# Mutations in a nanobody designed against a PTS sugar transporter subunit

The target was PTS sugar transporter subunit IIA from Aerococcus.

Target sequence: MNPSFEGLVSYYPIESVKDRFTVYEKFEKVCQKHQIIDKDYRLSNEFLKREEAGDIEIAPGVVMPHWKDSKILESKIIISPLRPSLAKWNEEIDEVVLVIAVIIKENENETTLKQIISFIQALAKEDFINQLLNGEDFEK

Starting nanobody (VHH), numbered sequentially along the chain: QVQLQESGGGLVQAGGSLRLSCAASGSISSISIVGWYRQAPGKQREFVAISVIDSSLYAGSVKGRFTISRDNAKNTVYLQMNSLEPEDTAVYYCNVRKGFGNYWGQGTQVTVSA

Backbone model:
Amino acid sequence: MNPSFEGLVSYYPIESVKDRFTVYEKFEKVCQKHQIIDKDYRLSNEFLKREEAGDIEIAPGVVMPHWKDSKILESKIIISPLRPSLAKWNEEIDEVVLVIAVIIKENENETTLKQIISFIQALAKEDFINQLLNGEDFEK
Amino acid sequence: QVQLQESGGGLVQAGGSLRLSCAASGSISSISIVGWYRQAPGKQREFVAISVIDSSLYAGSVKGRFTISRDNAKNTVYLQMNSLEPEDTAVYYCNVRKGFGNYWGQGTQVTVSA
């Protein structure tokens, strides 16, 4: 699950990025490499489009870019602490310490959808967010 | 802080349809988890439908008959109920989870007569 990008959830800490565009490009490249998306699909552009609708900050310093599309080949959750944090994410969101990308394929099966929904429900617990930021429980 | 107000319940004969609405006092977006639950007399509240990031799940007993939808511009969640059966009789509750908040409406009664 964690180190090989296998399964639904992957832990992917990101170091020394200057802006959110670089974060999104890293997500795009790793998803292309692991055939989560087609090699020509520009997932980074779709995340930027989603930001235009607002409401991606789910807790102070925690953002959840997300996208659902027929060109997504596998659903995926990417847990990315930023080391160091970004002081400014965009015009509306300041410091970000944790990025949680949620990518959903069209017509996903019921078992996988239940796992995705359960994961998002767990984000309502501050203790769970802290565990994701540290990576400790996710690795186990 | 979100306050929820359900409407659209009532008495309907078997085979009929109803559309429940749930008006939210605050904004809801694609990352808000929205859902419908119901409670019949003497039973525990049970899951009916849930939706997040344009993806939906349904209880087996209502799959194919009920449809959850939302209009984020109007901050409203819907439950379209078709081919109603007497066993669908219950108080229906709207639920919205946003951030750390978990919000419930007061419920609306749906009664399906034979």
């Amino acid at each position: 699950m964690n180190p090989s990008f296998e399964g639904l959830v992957s832990y992917y800490p990101i170091e020394s990025v200057k802006d959110r565009f670089t974060v999104y490009e890293k997500f795009e490249k790793v998803c292309q490499k692991h055939q989560i998306i087609d090699k020509d699909y520009r997932l980074s552009n779709e995340f930027l489009k989603r930001e235009e609708a607002g409401d991606i900050e789910i807790a102070p310093g925690v953002v959840m870019p997300h996208w659902k599309d027929s060109k997504i080949l596998e659903s995926k959750i990417i847990i990315s602490p930023l080391r160091p944090s970004l002081a400014k994410w965009n015009e509306e969101i300041d410091e970000v310490v944790l990025v949680i990308a949620v990518i959903i394929k069209e017509n996903e099966n019921e078992t996988t959808l239940k796992q995705i929904i359960s994961f998002i429900q767990a984000l309502a617990k501050e203790d769970f967010i802290n565990q994701l930021l540290n990576g400790e429980d996710f690795e186990k | 802080q979100v306050q929820l107000q359900e409407s659209g319940g009532g008495l309907v004969q078997a085979g009929g349809s109803l559309r429940l609405s749930c008006a939210a006092s605050g904004s809801i977006s694609s990352i808000s988890i929205v859902g419908w639950y119901r409670q019949a007399p003497g039973k525990q509240r049970e899951f009916v439908a849930i939706s997040v990031i344009d993806s939906s799940l349904y209880a087996g007993s209502v799959k194919g008959r009920f449809t959850i939808s939302r209009d984020n511009a109007k901050n409203t969640v819907y439950l379209q109920m078709n081919s109603l059966e007497p066993e669908d009789t219950a108080v229906y509750y709207c639920n919205v989870r946003k951030g750390f908040g978990n919000y419930w409406g007061q419920g609306t009664q749906v009664t399906v007569s034979a």

Nothing was measured: all structures and effects on binding were predicted by a model.

1. Introducing Ser29→Tyr + Ile31→Val into CDR1 of the binder decreased its predicted affinity. Ser29 had hydrogen-bonded to target Asp55, whereas the tyrosine lay against target Arg50 and Ala53 without that bond. Val31 kept the isoleucine's contacts with target Met64 and His66 but exchanged Ile56 for Ile58. Either mutation could have been responsible, and the starting design remained the current lead.

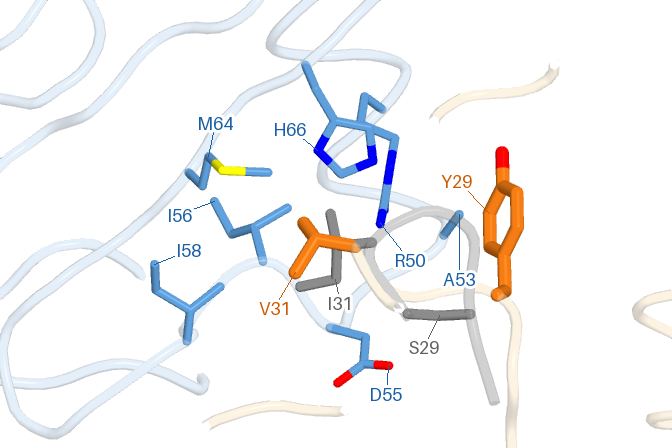
Ser29→Tyr + Ile31→Val near target Arg50, Asp55, Met64 and His66, with old side chains in gray, new ones in orange and target residues in blue. The close-ups each come from a single predicted structure, whose polar contacts are dashed; the text goes by what most predictions agree on, which may be fewer bonds.

2. Leu57→Met + Tyr58→Gln, in CDR2, was flagged for a possible loss of affinity in the model. Leu57 had rested along a target helix, against Glu110, Leu113, Lys114 and Ile117. Methionine retained only Lys114 and Ile117, and binder Val52 also lost target Ile117. Position 58 merely grazed target Glu110 with either side chain, so poorer coverage of the helix was the likelier cause. Neither mutation was kept.

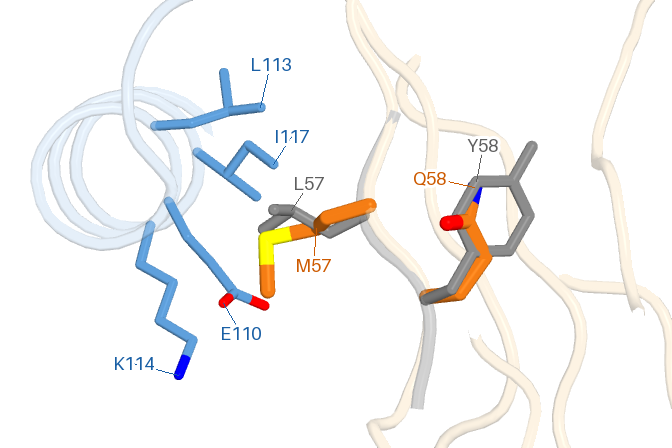
Leu57→Met + Tyr58→Gln beside target Glu110, Leu113, Lys114 and Ile117.

3. Carrying Ser30→Gly + Phe100→Pro, the binder formed a predicted interaction about as strong as that of the current lead. Glycine gave up the serine's hydrogen bonds to target Arg50 and His66. In CDR3, proline only brushed target Ala124, where the phenyl ring had covered Ala59, Ala124, Glu126 and Ile129. The contacts did not explain why these losses were tolerated, and the current lead was retained.

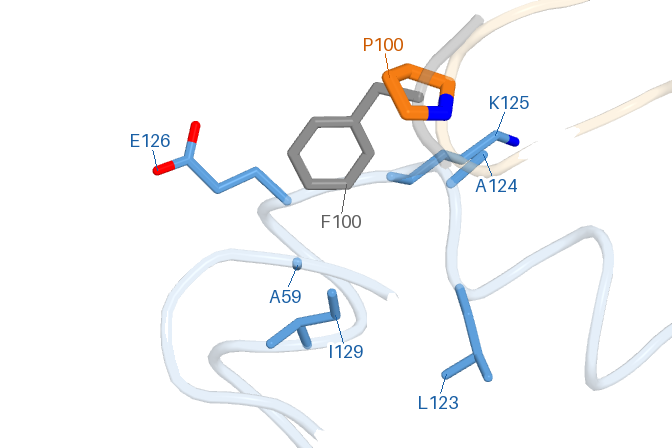
Phe100→Pro with target Ala59, Ala124, Glu126 and Ile129.

4. For the Ile33→Glu + Arg97→Met mutant, modelled binding was far worse. Ile33 had lain against Ile120 and Gln121 of the target helix; glutamate hydrogen-bonded to Gln121 but left Ile120. Position 97 made only glancing contact before and after. Placing a carboxylate beside a nonpolar surface may have cost more in lost hydration than the new bond repaid, although the mutations were not separated here. Both were discarded.

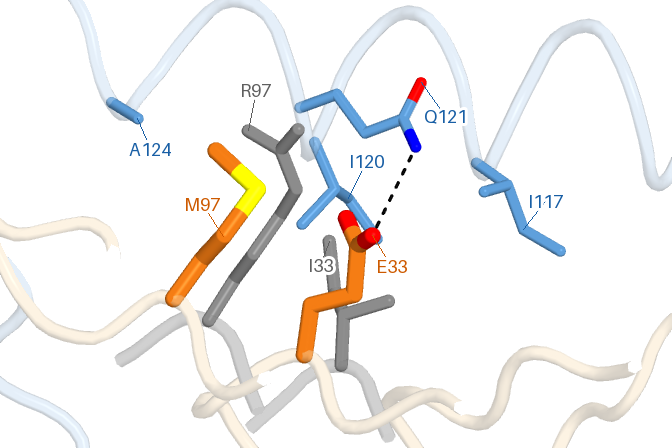
Ile33→Glu + Arg97→Met facing target Ile117, Ile120, Gln121 and Ala124.

5. According to the calculation, Arg97→Gln appeared to boost binding. The CDR3 arginine had scarcely reached target Gln121, while glutamine hydrogen-bonded to the backbone of that residue and settled against target Ala124. A shorter, neutral amide probably suited this stretch of helix because it could approach the main chain without burying a charge. This mutant became the current lead, and Gln97 was carried forward.

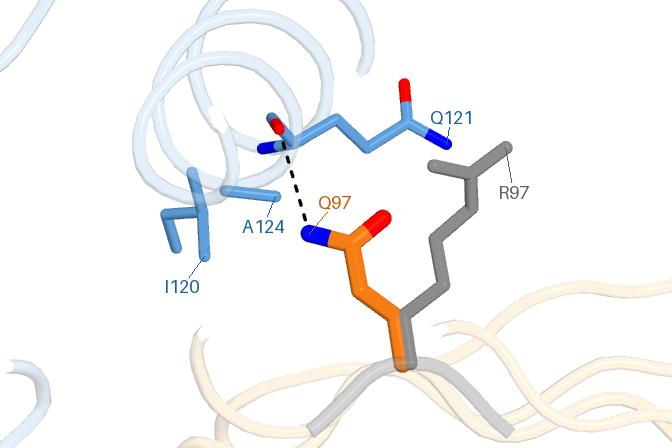
Arg97→Gln next to target Ile120, Gln121 and Ala124.

6. With Phe100→Tyr swapped in, the nanobody was expected to bind just like the current lead. Both rings lay on target Ala59, Ala124 and Glu126, and tyrosine also reached Ile129, which phenylalanine did not in the model of this lead. The site seemed to have room for the hydroxyl group but no particular use for it. Phe100 stayed.

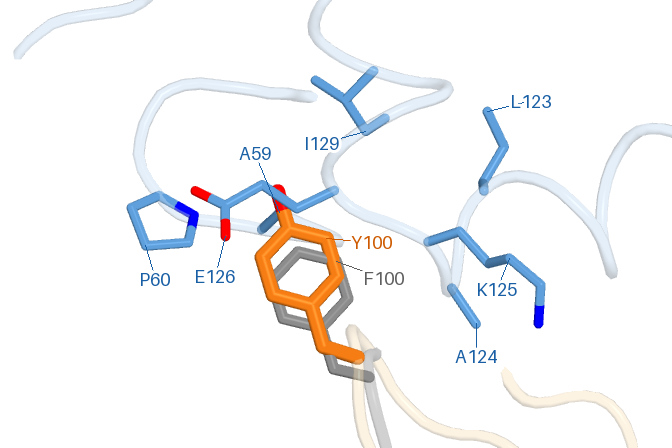
Phe100→Tyr among target Ala59, Ala124, Glu126 and Ile129.

7. Introducing Ser27→Leu + Ser30→Thr left the predicted affinity essentially unchanged. Ser27 had only skimmed target Asp55, and leucine found no lasting partner. Thr30 preserved the hydrogen bond to target His66 but met Arg50 through packing in place of a hydrogen bond. Binder Ser29 and Ile31 lost packing against target Asp55 and His66, respectively. This part of CDR1 appeared to tolerate rearrangement, and the pair was not adopted.

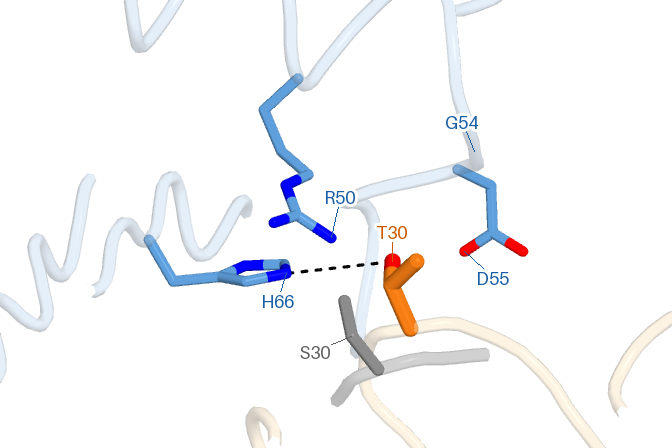
Ser30→Thr with target Arg50, Gly54, Asp55 and His66.

8. The prediction for Gly99→Glu pointed to a possible loss of affinity. Glutamate, like glycine, made only marginal contact with target Ile58 and Ala124, while the adjacent binder Phe100 came away from target Glu126. The acid may have been repelled by Glu126, or CDR3 may have needed the backbone freedom that glycine allows. Gly99 was retained.

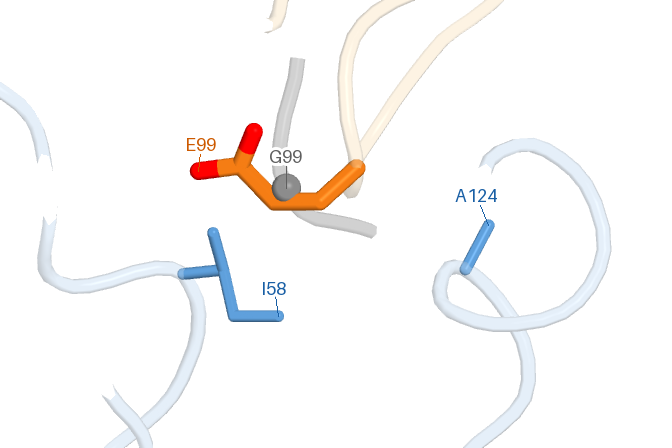
Gly99→Glu near target Ile58 and Ala124.

9. Carrying Ile53→Trp, the binder formed a weaker computed interaction than the current lead did. Ile53 had sat on the target strand residues His66, Val102 and Ile104. Tryptophan kept these and added Met64 and Ile120, while target Lys68 gained a salt bridge to binder Asp54 and a hydrogen bond to binder Ser55. However, binder Ser30 lost its bond to target His66, and binder Val52 and Leu57 parted from target Ile120 and Leu113, respectively. The bulky indole apparently won its contacts at its neighbours' expense, and it was rejected.

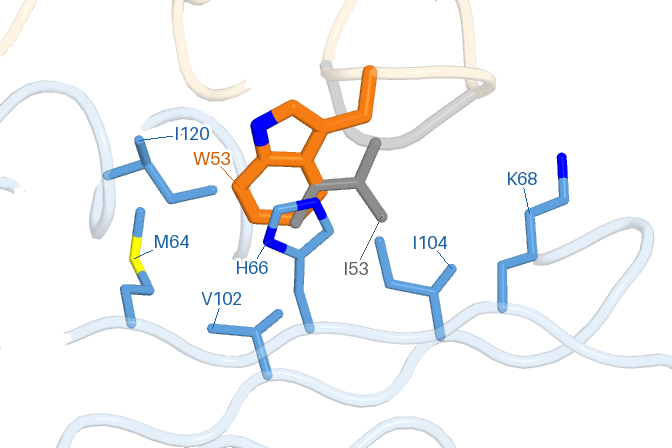
Ile53→Trp against target Met64, His66, Lys68, Val102, Ile104 and Ile120.

10. For the Val52→Leu + Asp54→Phe mutant, predicted binding was far worse, and the nanobody shifted on the target. The backbone hydrogen bond from Asp54 to target Lys68 disappeared as phenylalanine moved onto target Lys49, Arg50, Ala53 and Trp67. Leu52 kept target Ile120, lost Ile117 and engaged His66, partly through a backbone hydrogen bond. Binder Ser30 lost its bonds to target Arg50 and His66. New contacts from binder Tyr37 and Phe47 evidently did not compensate, and the current lead stood.

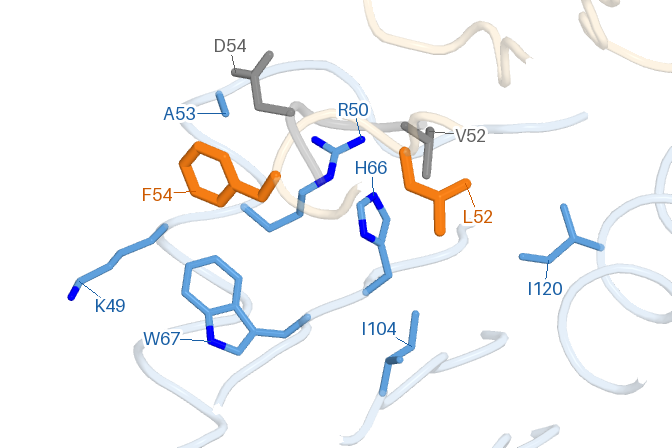
Val52→Leu + Asp54→Phe, with the old binder overlaid on the new pose, near target Lys49, Arg50, His66, Trp67 and Ile120.

11. In the calculation, Ser29→Asn appeared to be neutral. Serine had leaned on target Asp55 in the current lead, and asparagine hardly met it. That contact therefore seemed to contribute little, as is common for small polar residues at the rim of an interface. Ser29 was left in place.

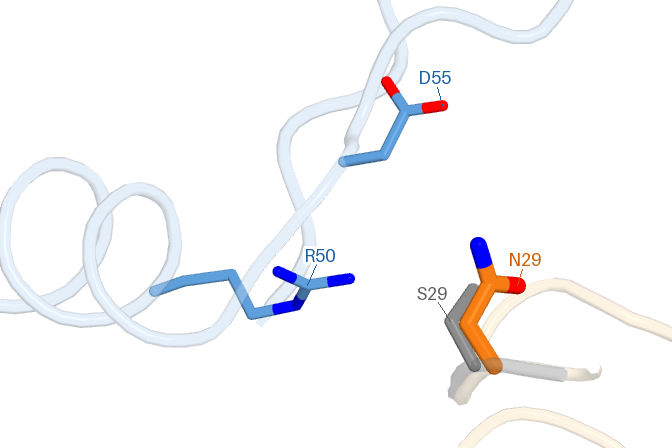
Ser29→Asn beside target Arg50 and Asp55.

12. With Ile33→Leu + Ser55→Ile swapped in, the nanobody ended up a stronger predicted binder. Leu33 contacted target Ile120 and Gln121 as isoleucine had. Ser55 had met only target Leu113, whereas Ile55 spanned Ile104, Leu113, Ile116 and Ile117, a nonpolar patch formed by strand and helix. Binder Ile53 also gained target Ile120, although some CDR1 packing was lost. Burial of the patch was the most plausible source of the gain, but neither mutation was tested alone. Both entered the current lead.

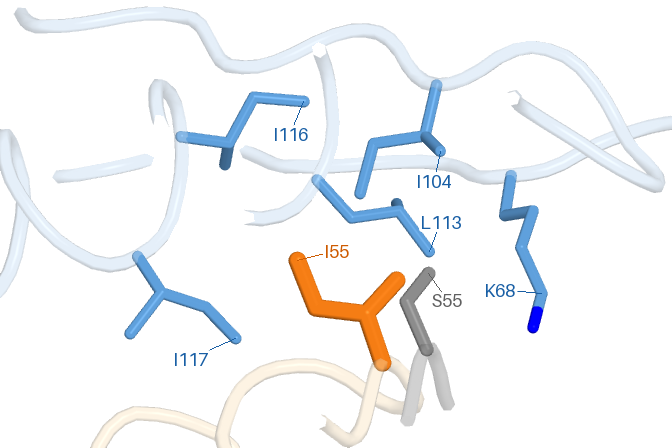
Ser55→Ile among target Ile104, Leu113, Ile116 and Ile117.

13. Introducing Phe100→Lys left the computed affinity about where it was. The ring had covered target Ala59, Ala124, Lys125, Glu126 and Ile129; lysine contacted only Glu126, with which it formed a salt bridge. Binder Gln97 lost its hydrogen bond to the backbone of target Ile120. The ion pair may have offset these losses, but the earlier tolerance of proline suggested that position 100 simply mattered little. Lysine was not carried forward.

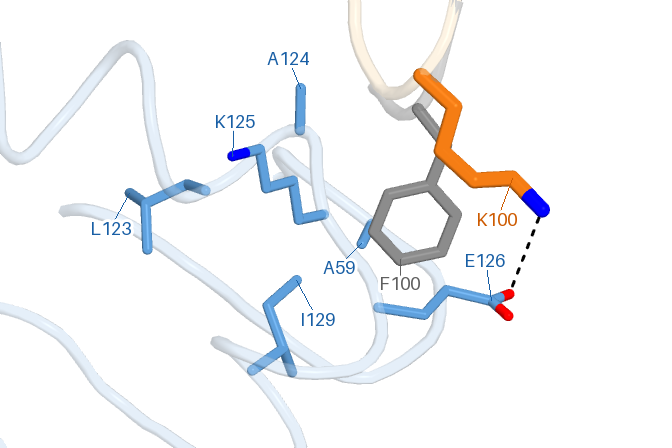
Phe100→Lys with target Ala59, Ala124, Lys125, Glu126 and Ile129.

14. Val52→Ile was flagged by the model for a possible drop in affinity. Both side chains touched target Ile120, so the extra carbon brought no new partner. Elsewhere, binder Ser30 lost its hydrogen bond to target His66, and binder Ile31 and Leu57 drew away from target Met64 and Glu110, respectively. These scattered losses suggested a tight site in which even a little added bulk disturbed the seating of the loops. Val52 was kept.

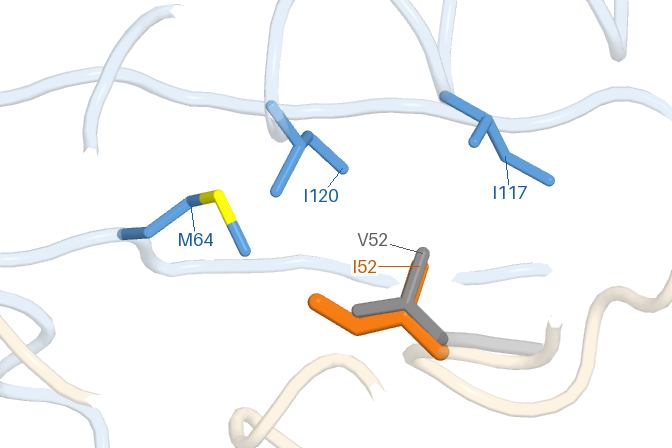
Val52→Ile near target Met64, Ile117 and Ile120.

15. Carrying Leu33→Glu, the binder was predicted to hold the target more weakly than the current lead did. As in mutant 4, glutamate hydrogen-bonded to target Gln121 and gave up Ile120. Binder Gln97 also lost its bonds to the backbone of both residues. This time the glutamate was tested alone, which strengthened the inference that position 33 needed nonpolar contact with the helix more than an additional polar bond. Leu33 remained.

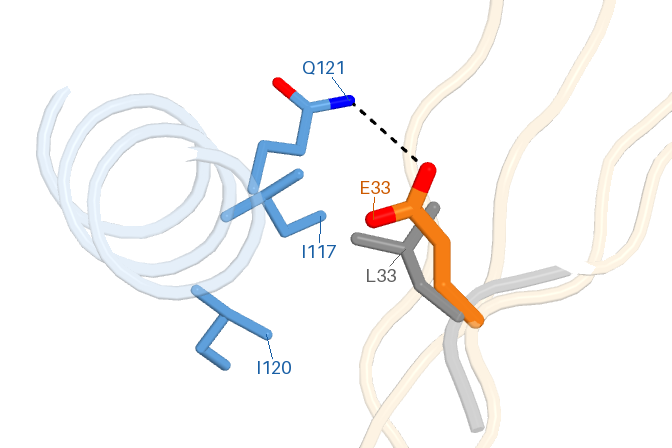
Leu33→Glu facing target Ile117, Ile120 and Gln121.

16. For the Gln97→Leu mutant, modelled binding was no different. Glutamine had hydrogen-bonded to the backbone of target Ile120 and Gln121 and rested on Gln121 and Ala124, while leucine only grazed Ala124. The contacts did not account for this tolerance. The gain in mutant 5 may thus have owed more to removing arginine than to forming hydrogen bonds. The current lead kept Gln97.

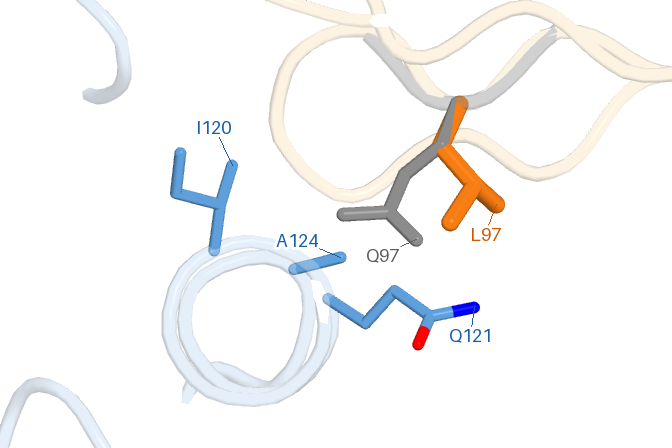
Gln97→Leu next to target Ile120, Gln121 and Ala124.

17. As computed, Ile31→Val alone appeared to be neutral. Valine lost the isoleucine's contact with target Asp55 but held Ile56, Ile58 and Met64, so the smaller side chain seemed sufficient for this nonpolar surface. The result pointed to Tyr29 as the likelier liability in mutant 1, although the rest of the binder had since changed. Ile31 was retained.

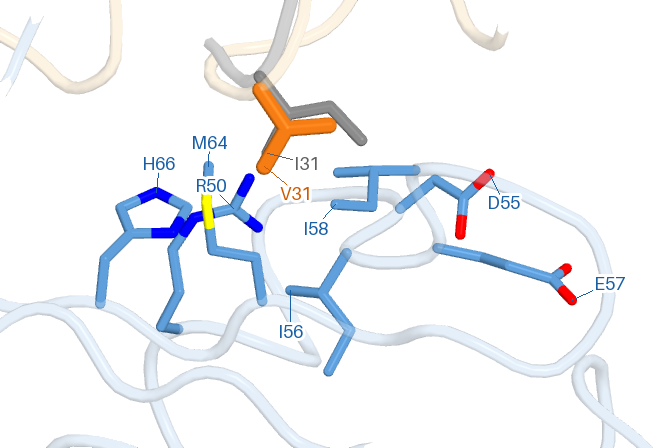
Ile31→Val with target Asp55, Ile56, Ile58 and Met64.

18. With Phe100→Met swapped in, the nanobody was expected to bind much like the current lead. Methionine stayed against target Ala124, Lys125 and Glu126 but did not reach Ala59 or Ile129. As with the other replacements at this position, the extent of contact seemed to have little influence. The mutation was not adopted.

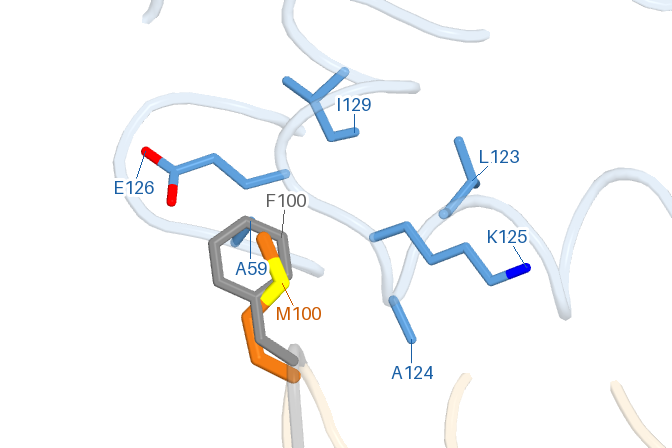
Phe100→Met among target Ala59, Ala124, Lys125, Glu126 and Ile129.

The best design overall was mutant 12, which carried Ile33→Leu + Ser55→Ile + Arg97→Gln. It was predicted to bind far better than the starting nanobody, and its interface was modelled with confidence.

Final sequence: QVQLQESGGGLVQAGGSLRLSCAASGSISSISLVGWYRQAPGKQREFVAISVIDISLYAGSVKGRFTISRDNAKNTVYLQMNSLEPEDTAVYYCNVQKGFGNYWGQGTQVTVSA

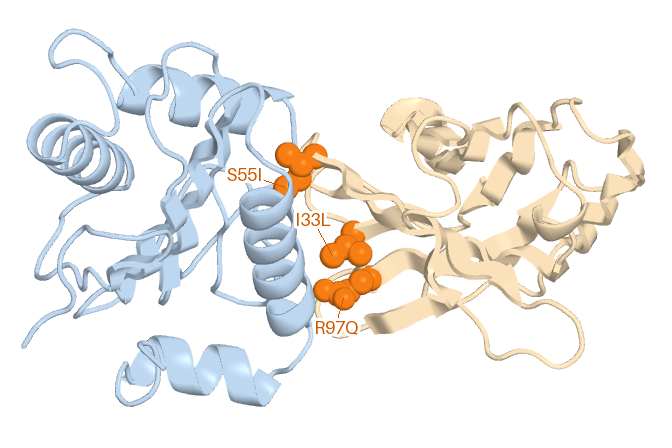
The whole final complex, with the target in pale blue, the binder in pale orange and the side chains from Ile33→Leu + Ser55→Ile + Arg97→Gln as orange spheres.

The predictions favored a binder that laid medium-sized aliphatic side chains over the target's helix face, from Leu113 to Gln121, and the adjoining strands. Binder Leu33, Ile50, Val52 and Leu57 covered the helix, while Ile53 and Ile55 bridged from it to target Ile104. Isoleucine or valine at binder position 31 covered target Ile56, Ile58 and Met64. Polar links bordered this core: binder Asp54 made a backbone hydrogen bond to target Lys68, binder Ser30 bonded to target Arg50 and His66, and binder Lys63 paired with target Glu110.

At binder position 97 the predictions favored neutral glutamine over arginine, with leucine serving about as well as glutamine, and positions 27, 30 and 100 tolerated the replacements tried. They disfavored glutamate at 33 or 99 and added bulk at 52 or 53, even when that bulk brought new contacts. Tyr29, Phe54 and Met57 also seemed best avoided in the binder, although each was seen only alongside another mutation.